# Nanobody substitutions against a Bradyrhizobium DUF2188 protein

The target is a DUF2188 domain-containing protein from Bradyrhizobium.

Target sequence: MAEITHFIALSYDRTDGELVPGRQSKCASPAAAIEHAKHLWKTFGHAGAAAIVRTGHPETKTTVLRTYGMVPNDLKQEPPPAPPFQ

Starting nanobody, numbered sequentially along the chain: EVQLVESGGGVVQPGGSLRLSCAASGSISNPDIMAWYRQAPGKQRELVALITDGGQIISADSVKGRFTISRVNAKDTVYLQMNSLRPEDTALYYCYMAGDVGDKLKEYWGQGTLVTVSS

All structures and binding outcomes described here come from computational prediction, and none is an experimental measurement.

## Round 1: K104Q

K104Q, in the binder's CDR3, leaves the modelled interaction about as strong as in the starting design. The lysine only grazes the target's E35, and the glutamine makes no lasting contact at all. Next door, binder D103 loses its backbone hydrogen bond to target K38.

A lysine near a glutamate can look like a useful charge pair, but this one seems too loosely engaged to matter. The starting design remains the parent.

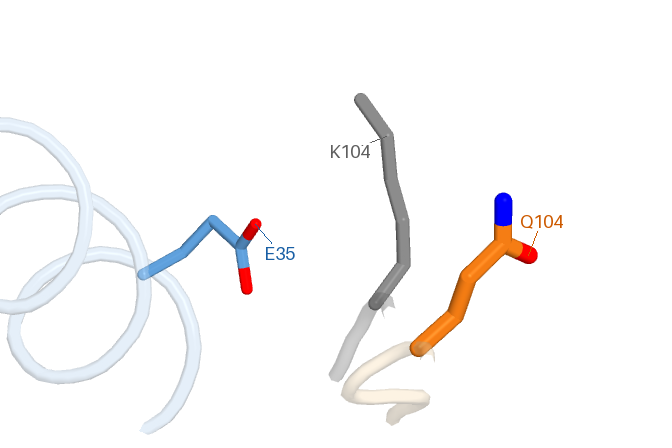
K104Q is shown near target E35, with the old side chain in gray, the new one in orange and target residues in blue. These views use one predicted model apiece and draw its polar contacts as dashes; a bond that most other predictions lack is treated as absent in the text.

## Round 2: Y96F

With Y96F, at the base of CDR3, the modelled interaction gets weaker. In the parent, the tyrosine rests against target P30 and hydrogen bonds to the backbone of target A31, both in a helix. With phenylalanine, the complex cannot be placed reliably, so there are no new contacts to read.

The substitution keeps the ring and removes only the hydroxyl, which suggests that this polar group helps locate the binder on the helix. Y96 stays.

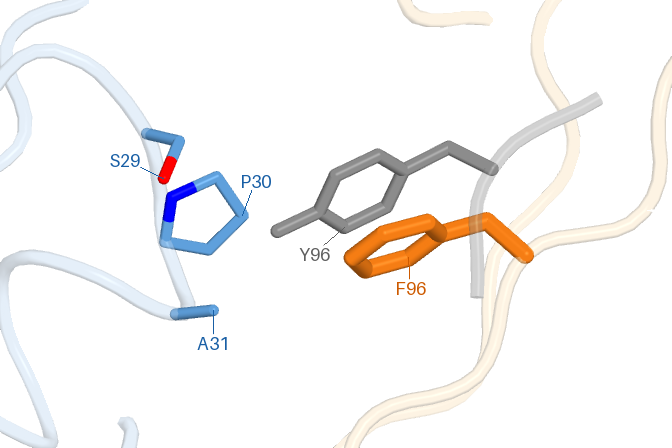
Y96F is shown with target S29, P30 and A31.

## Round 3: D100H

The CDR3 substitution D100H makes the modelled interaction stronger. The aspartate forms a salt bridge with target R66, whereas the histidine gives that up and just brushes target K38. Binder Q56 also loses its packing against target T63.

These contacts do not explain the gain. One possibility is that a second acid near R66, which binder D32 already pairs with in the starting design, adds too little to repay the cost of shedding its water. D100H is carried forward, and this design becomes the parent.

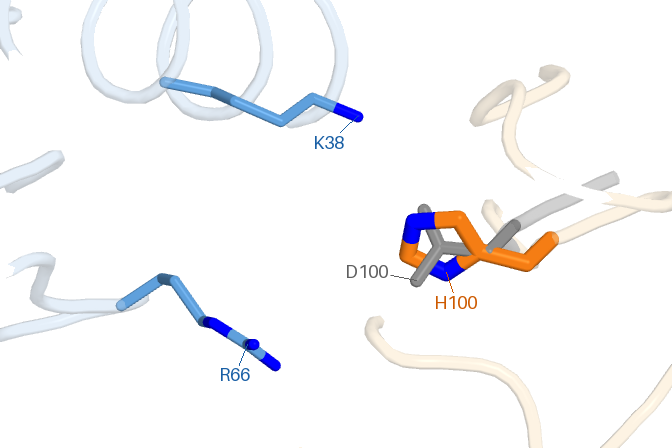
D100H is shown with target K38 and R66.

## Round 4: I33L

In CDR1, I33L produces no real change in the modelled interaction. The isoleucine lies against P30 and I34 of the target helix, and the leucine keeps both contacts while adding A31. Around it, binder D53 gains a salt bridge to target R66, binder L50 leaves target L65, and binder Y96 loses its hydrogen bond to the A31 backbone.

Leucine has the same volume as isoleucine but branches one carbon farther out. The different shape appears to unsettle its neighbours, with gains and losses roughly cancelling here. The parent keeps I33.

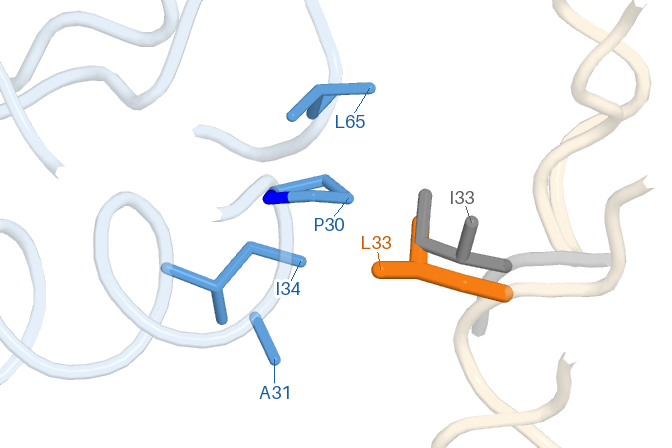
I33L is shown with target P30, A31, I34 and L65.

## Round 5: L105H

The modelled interaction gets much weaker when CDR3 takes L105H. The parent's leucine sits on the target helix, touching A31, I34 and E35, and also makes a backbone hydrogen bond to E35. The histidine variant yields no trustworthy arrangement of the two proteins.

Alanine, isoleucine and the carbon stem of a glutamate offer a largely nonpolar surface that suits leucine. A flat, polar imidazole probably fits it poorly and may bury its nitrogens without partners. The substitution is dropped.

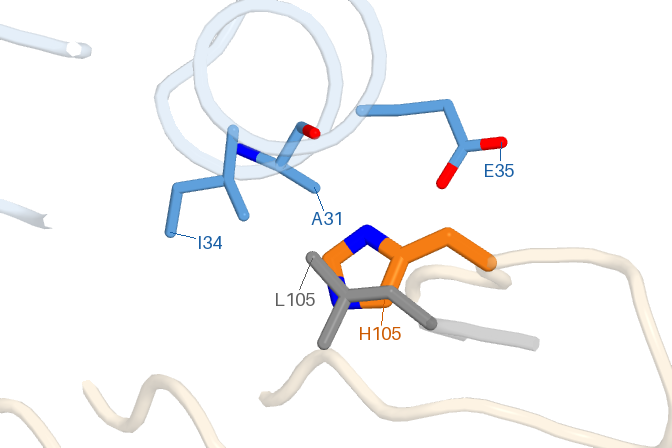
L105H is shown with target A31, I34 and E35.

## Round 6: E107P

E107P, farther along CDR3, greatly weakens the modelled interaction. The glutamate hydrogen bonds to target S29, just ahead of the helix, and leans on target A31. With proline, the prediction does not settle on a dependable complex.

Proline has no polar side chain to offer the serine. It also lacks a backbone NH and restricts the chain's angles, which could distort the stretch carrying binder L105. Either effect could account for the loss, and this substitution cannot separate them. E107 is retained.

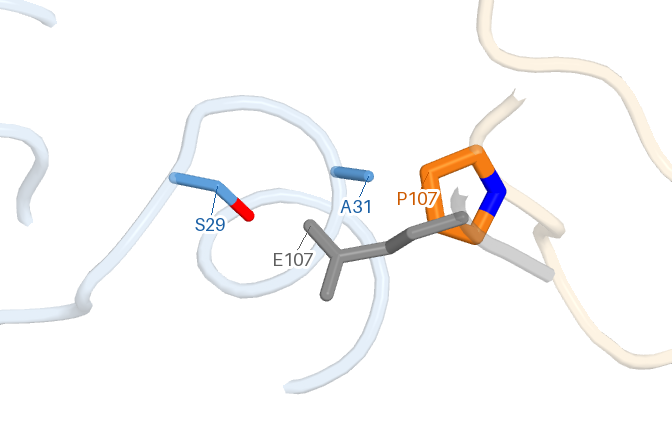
E107P is shown with target S29 and A31.

## Round 7: Y96F

Y96F, now made on the parent carrying H100, again gives a weaker modelled interaction. The tyrosine has the same role as before, with its ring against target P30 and a hydrogen bond to the backbone of target A31. Once more, the phenylalanine variant has no reliable docked position.

The same result on two backgrounds supports the inference that the hydroxyl matters and the ring alone is not enough. The parent is unchanged.

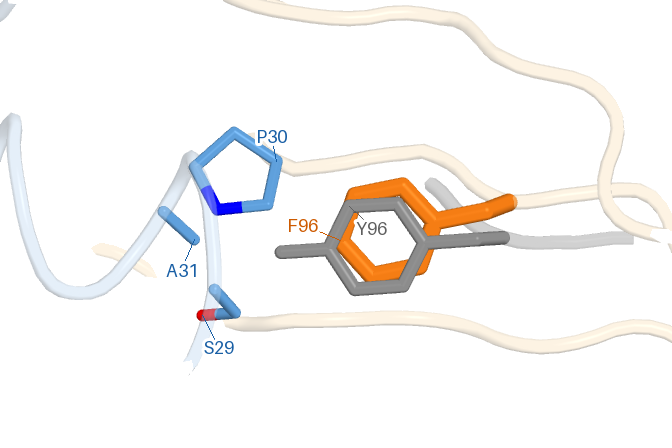
Y96F is shown on the H100 parent, with target S29, P30 and A31.

## Round 8: I33Y

Putting I33Y into CDR1 leaves the modelled interaction far weaker. Isoleucine fits against target P30 and I34, but with tyrosine the binding geometry becomes too uncertain to describe.

Since the equally sized leucine is tolerated on this parent, bulk and shape are the likely problem. A long, rigid ring with a polar tip may not fit where a compact aliphatic group meets the helix. I33 stays.

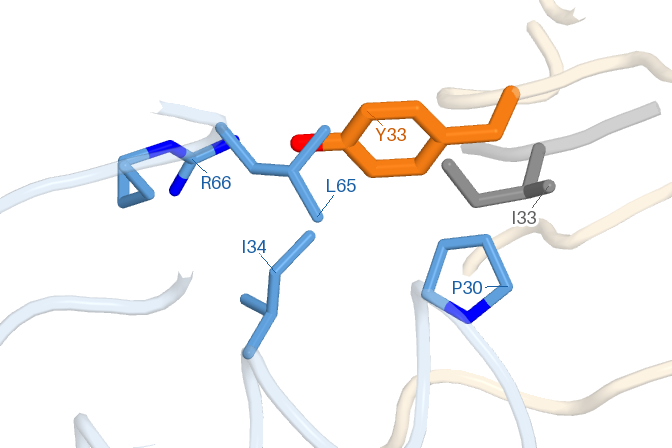
I33Y is shown with target P30, I34, L65 and R66.

## Round 9: D103N

After D103N in CDR3, the modelled interaction is essentially unchanged. The aspartate residue makes a backbone hydrogen bond to target K38, while the asparagine only skims that lysine.

Asparagine preserves the shape and removes the charge. Neither the charge nor the hydrogen bond seems to contribute much, in keeping with round 1, where the same bond disappears at no evident cost. The substitution is not kept.

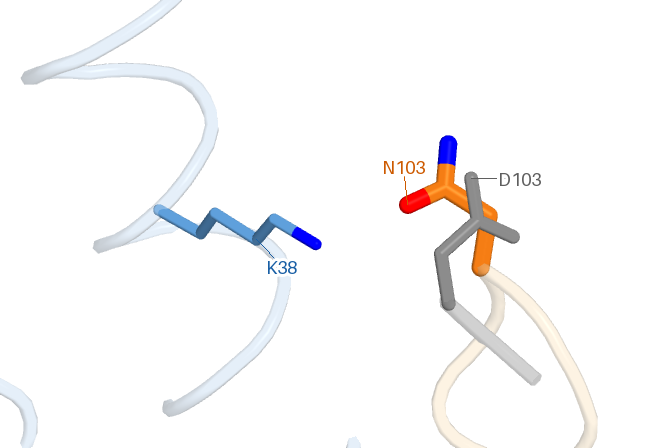
D103N is shown with target K38.

## Round 10: I58A

With I58A in CDR2, the modelled interaction gets much stronger. The isoleucine contacts V53 and T63 on the target's strands, and the alanine retains only T63. The new contacts appear in the binder's nearby framework: D61 now presses against target G56 and hydrogen bonds to the backbone of target H57, and S62 gains a backbone hydrogen bond to target E3.

A plausible reading is that the isoleucine acts as a spacer. Trimming it to a methyl group would let this side of the nanobody settle closer and reach the target's loops, more than repaying the lost hydrophobic contact. I58A is carried forward alongside D100H in the new parent.

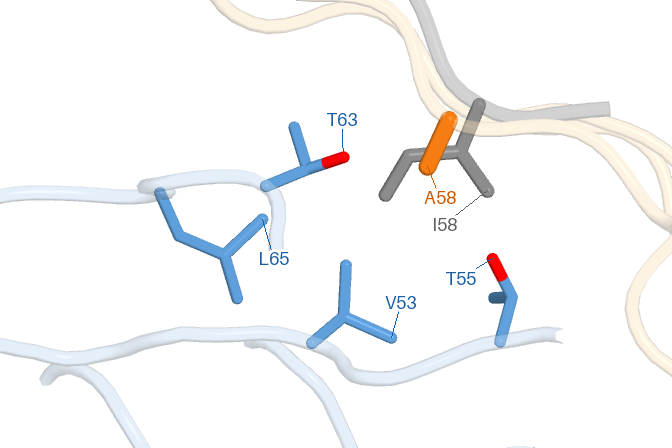
I58A is shown with target V53, T55, T63 and L65.

## Round 11: E107D

Shortening the CDR3 acid with E107D neither strengthens nor weakens the modelled interaction appreciably. Aspartate keeps the hydrogen bond to target S29 but gives up the glutamate's contact with target A31. Binder A98 picks up a contact with A31, while binder D61 loses its packing against target G56.

Taken with the proline result, this suggests that position 107 needs a hydrogen-bonding group, an unconstrained backbone or both, and that its exact length matters less. The parent keeps E107.

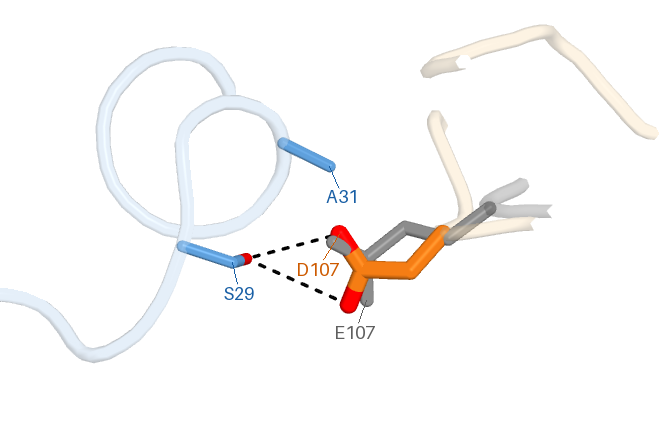
E107D is shown with target S29 and A31.

## Round 12: G102R

The modelled interaction holds about level with G102R in CDR3. Neither glycine nor arginine engages the target consistently. Two nearby backbone hydrogen bonds disappear, from binder D103 to target K38 and from binder L105 to target E35.

The loop probably has room for the large side chain because it faces solvent. Losing the L105 hydrogen bond so cheaply also suggests that the leucine's value lies mainly in its side-chain packing. G102R is set aside.

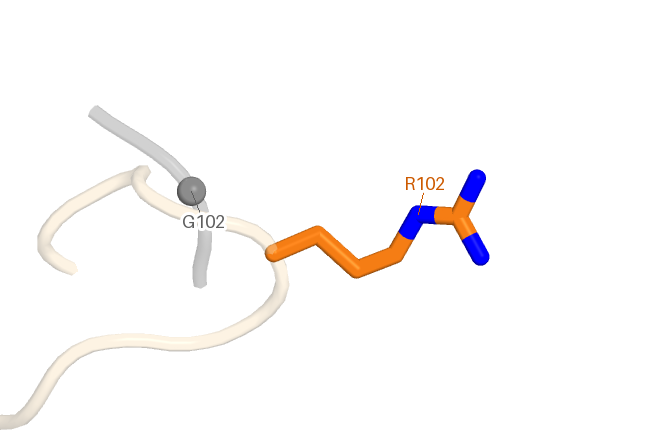
G102R is shown, with no target residue near enough to be drawn.

## Round 13: K106G

K106G, also in CDR3, makes little difference to the modelled interaction. The lysine has no persistent partner on the target, and neither does the glycine. Binder A98 gains a contact with target A31, and the backbone hydrogen bond between binder L105 and target E35 is lost.

Although position 106 lies between two contacting residues, its side chain appears dispensable, as expected if it points away from the helix. The parent stays as it is.

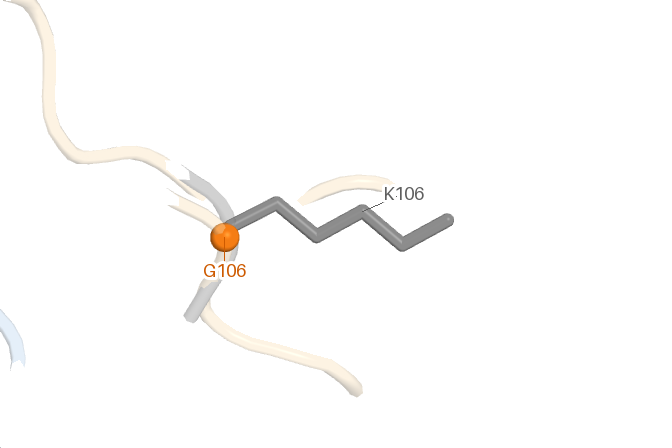
K106G is shown, with no target residue close enough to appear.

## Round 14: N30S

With N30S in CDR1, the modelled interaction stays much the same. Both small polar residues remain out of regular contact with the target. Three contacts elsewhere nevertheless drop out: the salt bridge from binder D32 to target R66, the packing of binder D61 against target G56, and the backbone hydrogen bond from binder D103 to target K38.

Their loss has no clear effect, so they are probably secondary features of the interface. N30 is retained.

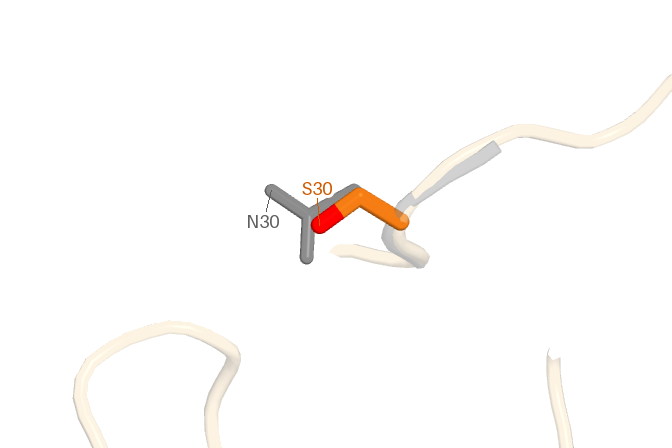
N30S is shown, with no target residue within drawing range.

## Round 15: S59I

S59I, in CDR2, leaves the modelled interaction close to the parent's. Serine makes only glancing contact with target T55, and isoleucine does no more. Binder I57 gains a backbone hydrogen bond to target T63, without a detectable benefit.

Extra hydrophobic bulk generally helps only when it is buried against a matching surface, and this side chain does not seem to find one. The substitution is not carried forward.

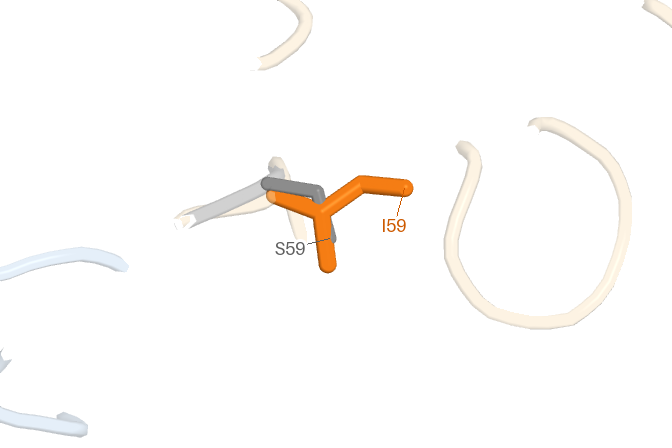
S59I is shown with target T55.

## Round 16: I33L

On the parent carrying both A58 and H100, I33L makes the modelled interaction weaker. Here the isoleucine touches target L65 as well as P30 and I34, and the leucine keeps only the latter two. Binder L50 also loses contact with target P30, and binder Y96 loses its hydrogen bond to the backbone of target A31.

That hydrogen bond is also lost in round 4, but there new contacts with target A31 and R66 may compensate. None appears here. Isoleucine's shape seems better suited to spanning the helix and strand in this parent, so I33 stays.

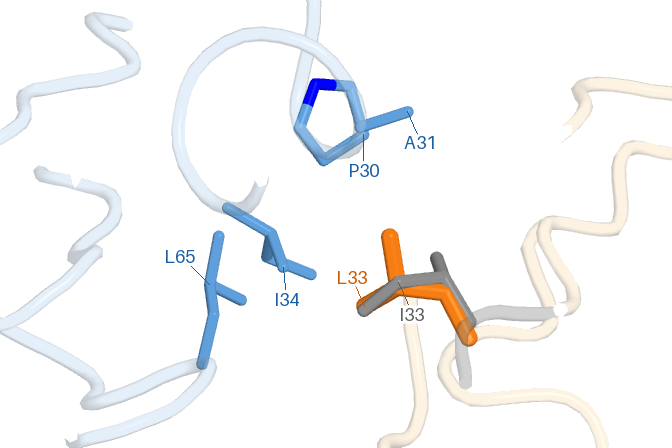
I33L is shown on the A58 and H100 parent, with target P30, A31, I34 and L65.

## The resulting design

The best design comes from round 10 and combines D100H with I58A. Its modelled interaction is much stronger than the starting design's, and its interface is predicted with confidence.

Final sequence: EVQLVESGGGVVQPGGSLRLSCAASGSISNPDIMAWYRQAPGKQRELVALITDGGQIASADSVKGRFTISRVNAKDTVYLQMNSLRPEDTALYYCYMAGHVGDKLKEYWGQGTLVTVSS

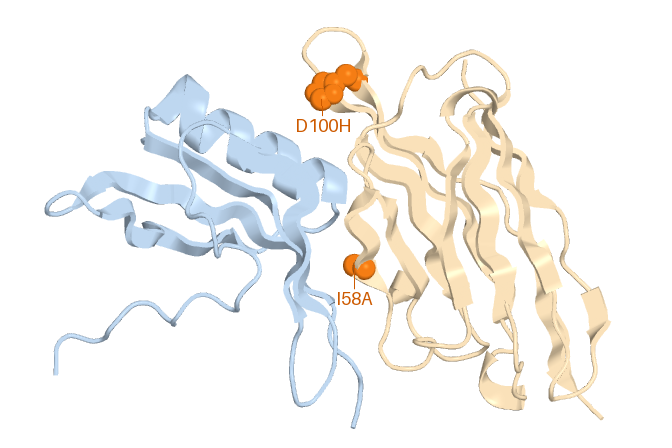
The whole final complex is shown with the target in pale blue, the binder in pale orange and the side chains that differ from the start as orange spheres.

## What this target wants from a binder

The predictions favor close, mostly nonpolar packing around the target helix at P30, A31 and I34, extending to L65 on the strand. Three binder positions appear to carry this patch. Position 33 needs a compact aliphatic side chain, preferably isoleucine. Position 105 does well with leucine, and position 96 needs tyrosine, whose hydroxyl can reach the A31 backbone. Beside them, either glutamate or aspartate at 107 supplies a hydrogen bond to target S29. Binder L50 and T52 also cover target L65, though neither is tested by substitution.

Over the target's strands, the predictions favor a small residue at binder position 58. Alanine there touches target T63 and seems to let framework residues D61 and S62 engage target E3, G56 and H57. Histidine is preferred to aspartate at binder position 100, for reasons the contacts leave unclear.

The choices to avoid, by these predictions, are tyrosine at 33, phenylalanine at 96, histidine at 105, proline at 107 and a bulky isoleucine at 58. The substitutions tried at binder positions 30, 59, 102, 103, 104 and 106 change little, and individual charge pairs at the rim appear to count for less than a good fit against the helix and strands.